# Mutating a minibinder against a Halomonas HNH protein

The target is an HNH endonuclease signature motif containing protein from Halomonas.

Target sequence: MPNIDTRIRHAAFKRLQDISQEYSNDAPWEAISQPVPLDRESFLIASRAIGIFKPKQMPDGILSIKTVVPKQGRINIYSDGTSDEGGFWYSLEAGGSEKPANRQLLISYERRDPIIYLVGVAPGRYLPLWPCYIDNIDLTKELCHVSMHQSASQISHVSESSSTYTADELEKRYVIREAKTRVHQAEFRARVMRAYSNRCAMTGLPVPQLLDAAHIIPDSDQASTAEVSNGISLSRLHHRAYDADLIGIDPNFRIHLNSDLLSTQDGPLLESMKQLNGQMISMPKHCKDRPSQEALELRFQRFLSR

Starting binder: SDEDEREELMEEIEDLIQEIYEVIPEYENYGDDMEFLDPEVVKKRVEKLLEEIEELLEEIEELQ

Predicted starting complex, target first:
């Protein structure tokens, strides 16, 4: 039978897997804060009050680390936002090795424990990353480094390529790059959804699980930005229609349907979509968050050419 | 505008208040289940959130 430490970590990871299936992206604190049953009791994954967390049922080490969303749109206060391809930087508690949390984090570093990194992407919303590992710690600078694979190498040989990286090093870089892309996308989604009050800008649909943050200028385009003004909250259906240029939005915020769709007659779903033609989208709460008219103009030209 | 900025600052305050409403019941319900969470840690966290609220209220006052 696995020891209690292993059983706690496995149960926590299973809960996070369930959360990721339900929310598909960032999750609300309410979901993360639910106790996880184990044996005849339960344990918590994290605390709202502190960043470095260990449930009392875990004998030693830590289970999770958590950042908070800083004021005025600053995010990842603990990860510093460096271009580090190997992982994330995380700030320890002030007070060095005399802090119990820092000592327990050191234990997980030495044991190479798999931990959870909860990245704050908006107030009360987190993107869980797991498994993560502490692969370096500097108690004097009060920093540690977080990776998504163990620091110990199991590679018995180094493959040669036109690059200087081994196959294992390339995989680690890819995993971290993917994780940072997910963080960026979760931040954008969370900000757009909040700006539109968690409603579709075309239909008013208030079911967040059915909404996307659509890009006006696609993320692959050099003209694209991560600003809320380059996003629109849309139902998944209308987002797909927008991406396919079946629906367009002009610089005056009016909705246009493709002429082939307008001429097609079908059931209630298509007819309700056709009723959007000529209507204005709902605007976000704040003027600075309104869709960029320059972006809409560029995107609308694409719609018209289709 | 000053009105948009004021409203954004109020939203930030509301987020901080919501965090206080999450921290206190967490401690009341689960404090004995967490290694690093004792009354002094909770007090310091709440005091920090209140300080942040005070700073935002000062910014709002400076707008008017």
């Amino acid at each position: 039978m696995p020891n209690i430490d292993t059983r706690i970590r496995h149960a926590a990871f299973k809960r996070l897997q369930d959360i990721s299936q339900e929310y598909s992206n960032d999750a609300p604190w309410e979901a993360i804060s639910q106790p996880v049953p184990l044996d005849r009791e339960s344990f918590l994954i994290a605390s709202r009050a502190i960043g470095i967390f260990k449930p009392k049922q875990m004998p030693d080490g830590i289970l999770s680390i958590k950042t908070v969303v800083p004021k005025q749109g600053r995010i990842n206060i603990y990860s510093d936002g460096t271009s580090d391809e190997g992982g994330f930087w995380y700030s320890l508690e002030a007070g060095g090795s005399e802090k119990p949390a820092n000592r327990q984090l050191l234990i997980s570093y030495e044991r190479r424990d798999p931990i959870i990194y909860l990245v704050g992407v908006a107030p009360g919303r987190y993107l869980p990353l797991w498994p993560c590992y502490i692969d370096n710690i500097d108690l004097t600078k009060e920093l540690c480094h977080v990776s998504m694979h163990q620091s110990a190498s199991q590679i018995s040989h180094v493959s040669e390529s036109s690059s200087t990286y081994t196959a294992d090093e390339l995989e680690k870089r890819y995993v971290i790059r993917e994780a940072k892309t997910r963080v960026h996308q979760a931040e954008f989604r969370a900000r757009v959804m909040r700006a539109y009050s968690n409603r579709c800008a075309m239909t008013g649909l208030p079911v967040p699980q059915l909404l996307d943050a659509a890009h006006i200028i696609p993320d692959s385009d050099q003209a694209s930005t991560a600003e809320v003004s380059n996003g629109i909250s849309l139902s998944r259906l209308h987002h797909r229609a927008y991406d396919a240029d079946l629906i367009g939005i002009d610089p005056n915020f009016r909705i246009h349907l493709n002429s082939d769709l307008l001429s097609t007659q079908d059931g209630p779903l298509l007819e309700s979509m056709k009723q959007l033609n000529g209507q204005m989208i709902s605007m976000p709460k704040h003027c600075k968050d309104r869709p960029s008219q320059e972006a809409l103009e560029l995107r609308f030209q694409r719609f018209l050419s289709r | 505008s000053d009105e948009d900025e004021r409203e954004e600052l109020m939203e930030e305050i509301e987020d901080l208040i919501q965090e206080i409403y999450e921290v206190i019941p967490e401690y009341e319900n689960y404090g004995d289940d967490m290694e690093f969470l004792d009354p002094e840690v909770v007090k310091k966290r709440v005091e920090k959130l209140l300080e942040e609220i005070e700073e935002l209220l000062e910014e709002i006052e400076e707008l008017q």

Every structure and binding outcome here is a computer prediction, not a measurement.

## Trial 1: E19→Y

E19, on the binder's first helix, forms a salt bridge with the target's R48. Which way does tyrosine move predicted binding?

Downward, so the starting design remains the incumbent, the best so far. Y19 touches target R48 and V69 and hydrogen-bonds to the R48 backbone, but this apparently cannot replace the charge pairing.

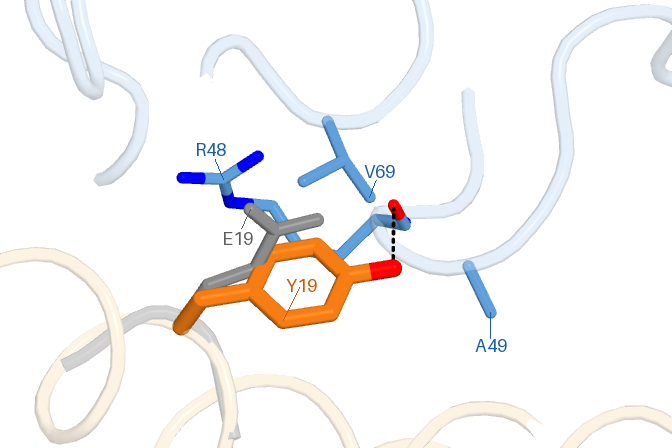
E19→Y, with the old side chain in gray, the new one in orange and target R48, A49 and V69 in blue. Dashes in these pictures mark polar contacts in a single prediction; some don't hold up in repeat predictions, and the text doesn't count them.

## Trial 2: E26→Q

Further along that helix, E26 lies against target S47 and R48, hydrogen-bonding to S47 and the R48 backbone. Does glutamine improve, impair or maintain binding?

It is predicted to impair it severely, and is dropped. The variant has no reliable pose to inspect. Since glutamine is close to glutamate in size, the charged carboxylate probably matters.

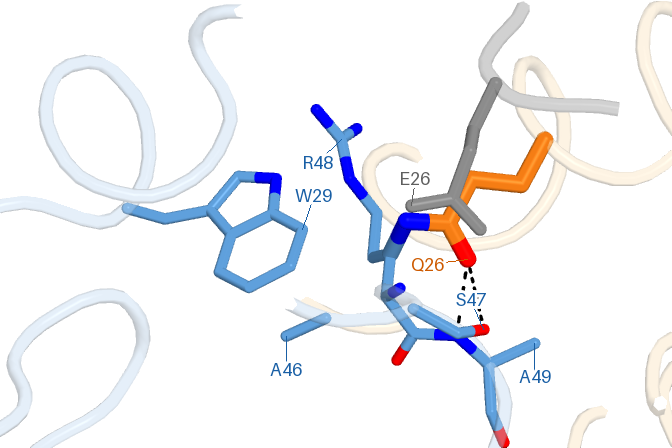
E26→Q beside target S47, R48 and A49.

## Trial 3: D33→Q

D33 ends the binder's first helix, its backbone hydrogen-bonded to that of target K56. Is glutamine a neutral change?

No, predicted binding improves, and D33→Q joins the incumbent. The backbone bond persists, binder L37 now meets target I50, and binder E7 leaves target H286. The loop after the helix may settle better, though Q33's own contacts do not explain the gain.

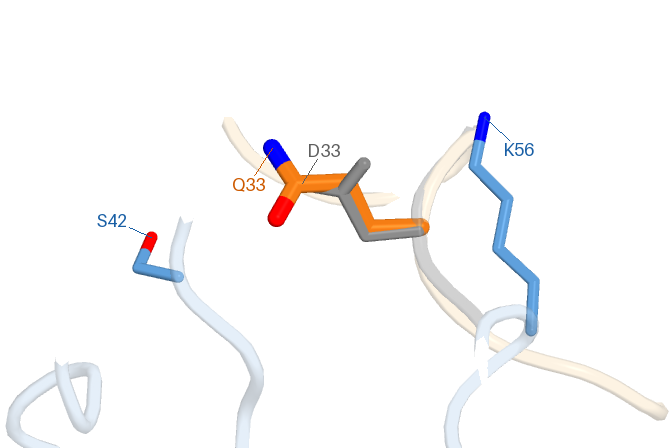
D33→Q with target S42 and K56.

## Trial 4: R45→Q

R45, on the binder's second helix, rests against target A49. Where does binding go with glutamine here?

Sharply down in the prediction, so R45 stays. Q45 only grazes A49, while binder M34 picks up a contact with target S47. The position may need a longer side chain, a positive charge or both.

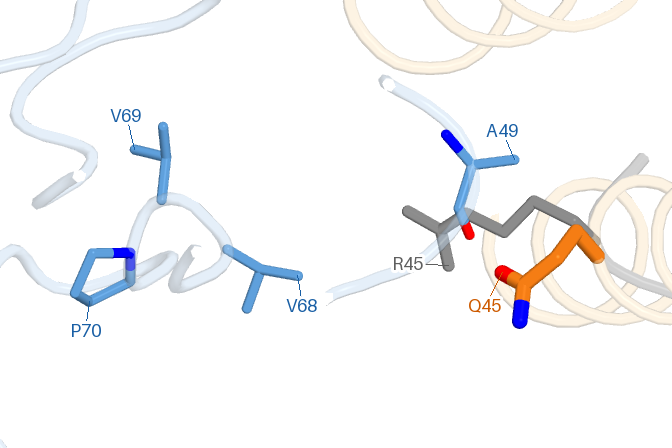
R45→Q near target A49, V68, V69 and P70.

## Trial 5: E8→R

Early in the binder's first helix, E8 touches target H286 and forms a salt bridge with K288. Does reversing its charge help, hurt or maintain binding?

Predicted binding stays about level, and the incumbent stands. R8 still touches H286 but places a positive charge near K288, which suggests the original salt bridge contributes little.

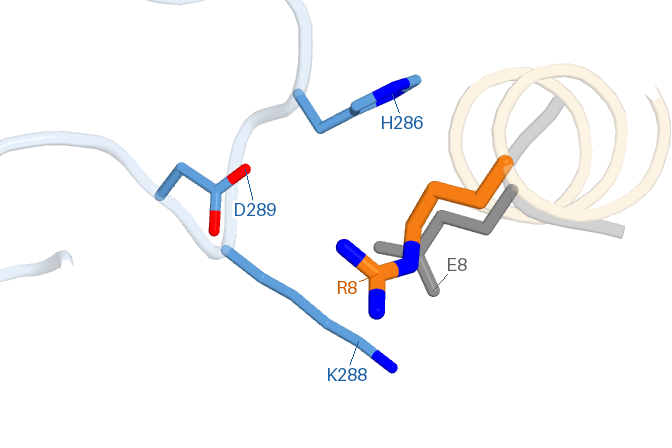
E8→R with target H286, K288 and D289.

## Trial 6: E8→D and E19→F

Binder E8, paired with target K288, is shortened, while binder E19, paired with target R48, becomes aromatic. Is the combination neutral?

No, computed binding is far weaker, and neither mutation is kept. The model cannot place this variant with confidence. Trial 1 makes the loss of E19 a plausible cause, but the two effects cannot be separated.

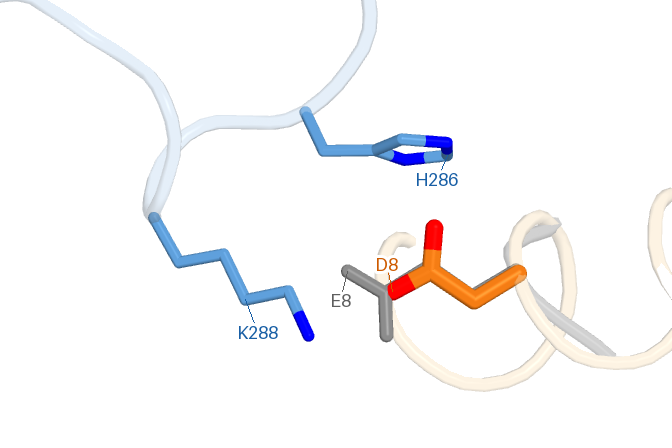
E8→D near target H286 and K288, with the variant laid onto the earlier design's pose.

## Trial 7: E19→K and R45→N

Lysine replaces the binder acid that pairs with target R48, and asparagine replaces the binder arginine beside target A49. In which direction does binding shift?

The prediction falls steeply, and the pair is discarded. Both new residues touch the old partners, but the salt bridge is gone and binder L37 leaves target I50. A positive charge beside R48 is probably unfavorable, though either mutation could contribute.

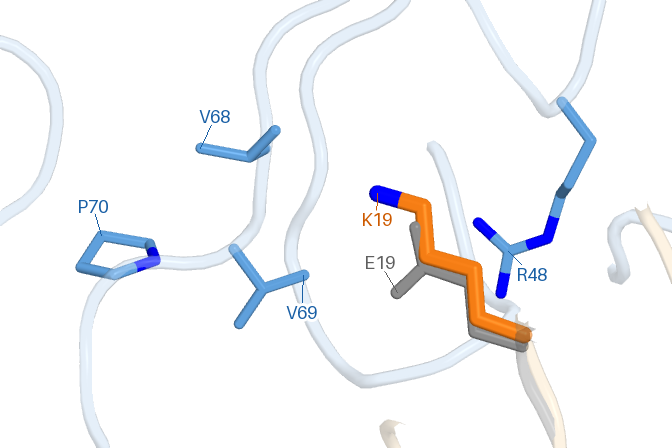
E19→K near target R48, V68, V69 and P70.

## Trial 8: E35→N

In the binder's loop, E35 lies along target K54, making both a salt bridge and a backbone-to-backbone hydrogen bond. Does asparagine strengthen, weaken or preserve binding?

It weakens modelled binding greatly and is set aside. N35 still touches K54, but both polar links vanish, as do the contacts of binder L37 and R45 with target I50 and A49. Losing a backbone bond suggests that the loop itself shifts.

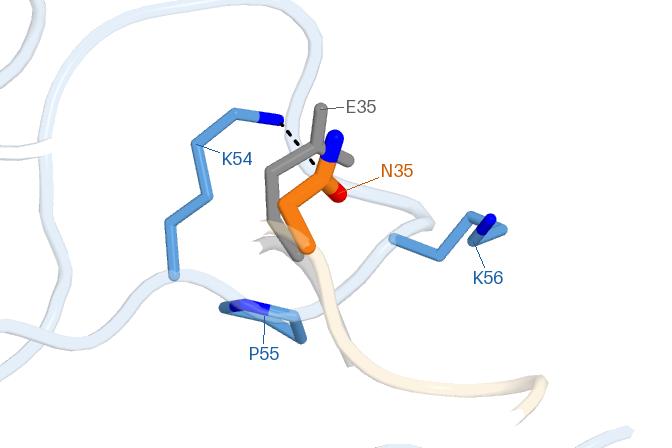
E35→N alongside target K54, P55 and K56.

## Trial 9: E26→D

Aspartate keeps the charge of binder E26, which hydrogen-bonds to target S47 and the R48 backbone, but is one carbon shorter. Is that neutral?

No, it is predicted to be highly detrimental, so E26 remains. No dependable pose emerges. Taken with E26→Q, this suggests the site needs both the carboxylate and the reach to deliver it.

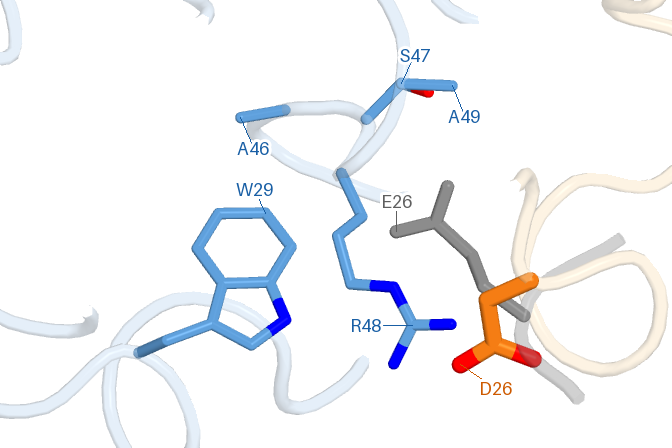
E26→D beside target S47, R48 and A49.

## Trial 10: F36→Y

The binder's loop residue F36 nestles among target I50, I52, F53, K54, P100, A101 and Q104. Which way does adding a hydroxyl push binding?

Far downward in the model, and F36 is retained. Y36 loses touch with I52, F53 and Q104, and binder L37 comes off I50. This largely nonpolar pocket probably has little room for a hydroxyl, which is also costly to bury without a partner.

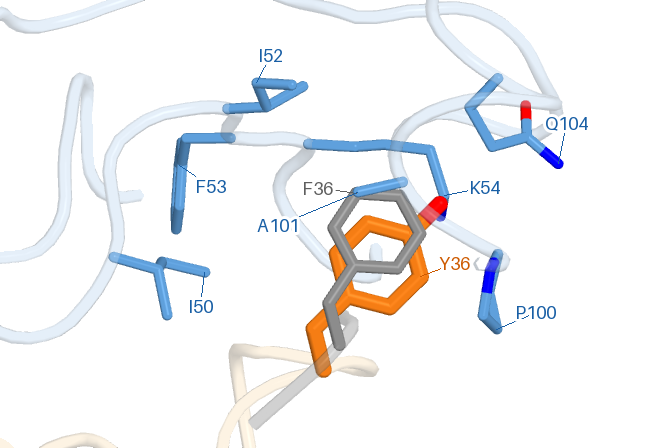
F36→Y among target I50, I52, F53, K54, P100, A101 and Q104.

## Trial 11: L16→D

L16, on the binder's first helix, has no consistent contact with the target. Does aspartate improve, impair or maintain binding?

It is expected to roughly maintain it, and the incumbent is unchanged. D16 does form a salt bridge with target K71. Perhaps competition from water, or aspartate's poor fit in helices, cancels the benefit.

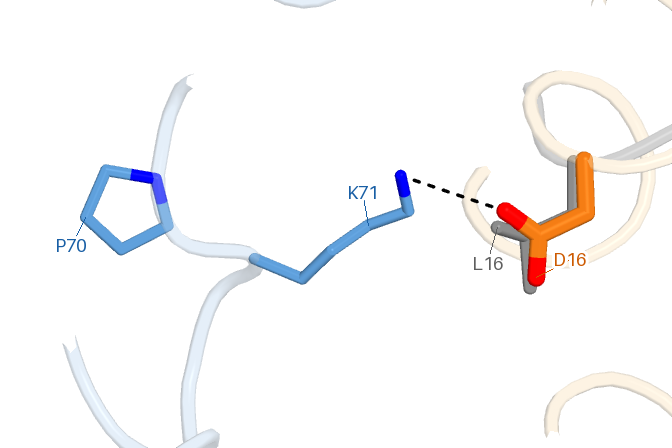
L16→D near target P70 and K71.

## Trial 12: E35→I

Isoleucine replaces binder E35, which holds target K54 through both charge and backbone. Is this mutation neutral?

No, predicted binding declines, and it is not kept. I35 touches target K54 and K56, but the salt bridge and backbone bond disappear, and binder L37 loses target I50. A side chain that branches so near the backbone may distort the loop.

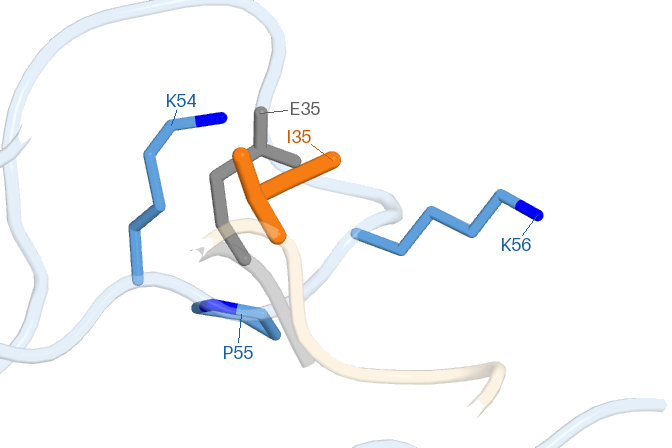
E35→I alongside target K54, P55 and K56.

## Trial 13: E19→K

Binder E19, the salt-bridge partner of target R48, now becomes lysine on its own. Where does binding head?

Steeply down, by prediction, so E19 stays. K19 hardly reaches R48, and binder L37 parts from target I50. This mutation is damaging even without R45→N, plausibly because attraction to R48 turns into repulsion.

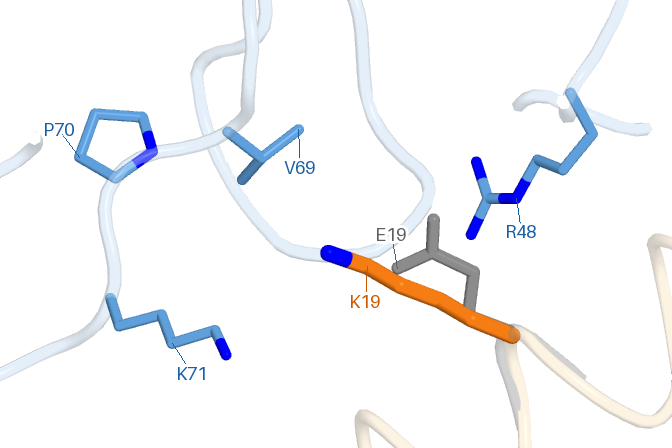
E19→K with target R48, V69, P70 and K71.

## Trial 14: E26→Y and F36→S

A bulky ring replaces binder E26 at target S47 and R48, while a small polar serine replaces binder F36 in the pocket around target I50. Is binding better, worse or unchanged?

It is computed to be much worse, and both mutations are dropped. There is no trustworthy pose. Each position has already proved sensitive alone, so both may contribute.

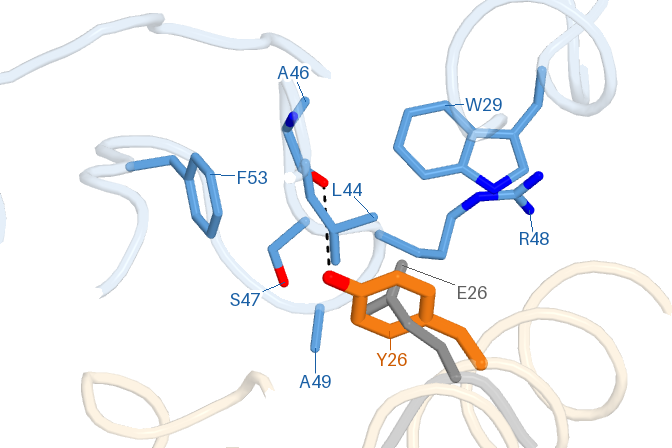
E26→Y near target W29, L44, S47, R48 and F53.

## Trial 15: E35→A and R45→K

Binder E35, bonded to target K54, is trimmed to alanine, and binder R45, against target A49, becomes lysine. Is this pair neutral?

No, it benefits predicted binding, and both mutations enter the incumbent alongside Q33. A35 gives up the salt bridge but still touches K54 and keeps the backbone bond that asparagine and isoleucine lose. K45 still reaches A49.

The backbone bond therefore seems to matter more than the charge at position 35. No new contact explains the gain, and neither mutation can be credited alone.

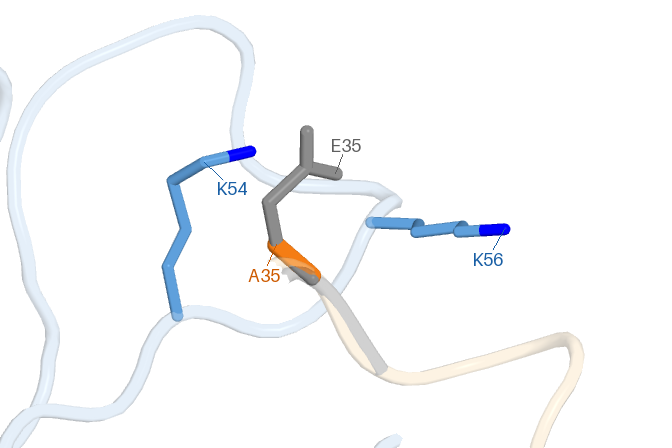
E35→A with target K54 and K56.

## Trial 16: E19→S and E26→L

Serine replaces binder E19, which pairs with target R48, and leucine replaces binder E26, which hydrogen-bonds to target S47 and R48. Which way does binding move?

The prediction drops a long way, leaving the incumbent in place. The pose is too uncertain to read. Removing both acids plausibly leaves the region around R48 short of polar partners, though each mutation's share is unknown.

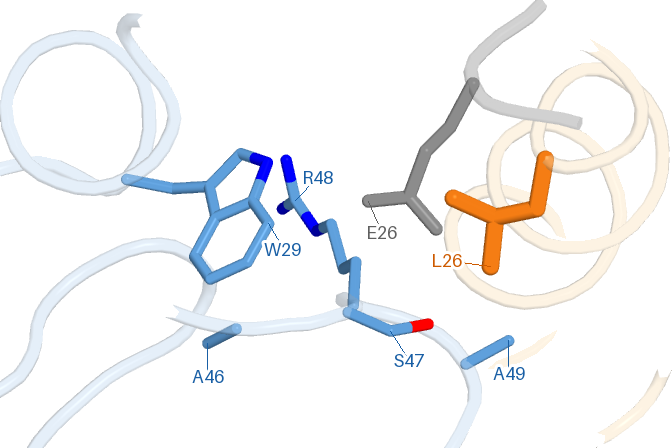
E26→L beside target S47, R48 and A49.

## Trial 17: Y30→F

Y30, late in the binder's first helix, leans on target P35 and L44. Does removing its hydroxyl improve, impair or maintain binding?

It strongly impairs predicted binding, so Y30 stays. F30 keeps the same neighbors, while binder E22 loses contact with target W29. The hydroxyl appears to matter, but the contacts do not explain so large a drop.

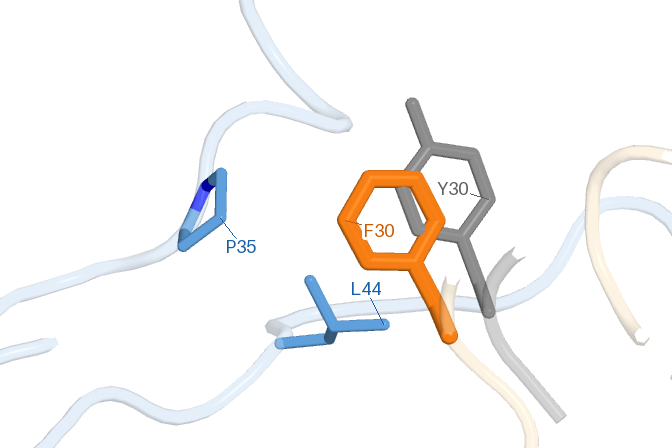
Y30→F against target P35 and L44.

## The final design: D33→Q, E35→A and R45→K

The best design is the one from trial 15. It is predicted to bind far better than the start, with a confidently modelled interface.

Final binder: SDEDEREELMEEIEDLIQEIYEVIPEYENYGDQMAFLDPEVVKKKVEKLLEEIEELLEEIEELQ

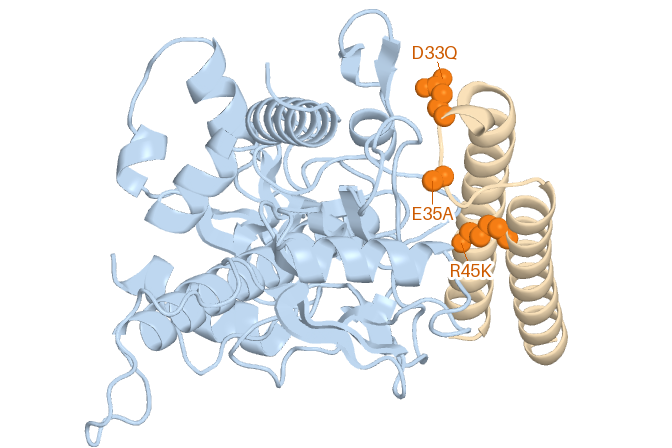
The final complex, with the target in pale blue, the binder in pale orange and the side chains that differ from the start as orange spheres.

## What this target wants from a binder

The predictions favor acidic side chains facing target S47 and R48. Binder E19 supplies a salt bridge that neither tyrosine nor lysine makes up for. Binder E26 seems to need both its charge and its length, since even glutamine and aspartate fare badly.

They also favor particular aromatic residues on the binder: phenylalanine at 36, in the pocket around target I50, I52 and F53, and tyrosine at 30, against target P35 and L44. Exchanging one ring for the other is costly at either site.

Along target K54 to K56, the favored designs pair backbone with backbone. Glutamine does better than aspartate at binder position 33. Alanine at 35 works in combination with lysine at 45, where a long, positive side chain appears to suit the spot beside target A49.

The predictions argue against a positive charge at binder position 19 and against residues at 35 that disturb the backbone bond. They give little reason to chase salt bridges for their own sake, since losing one to target K288 or adding one to target K71 leaves computed binding about the same.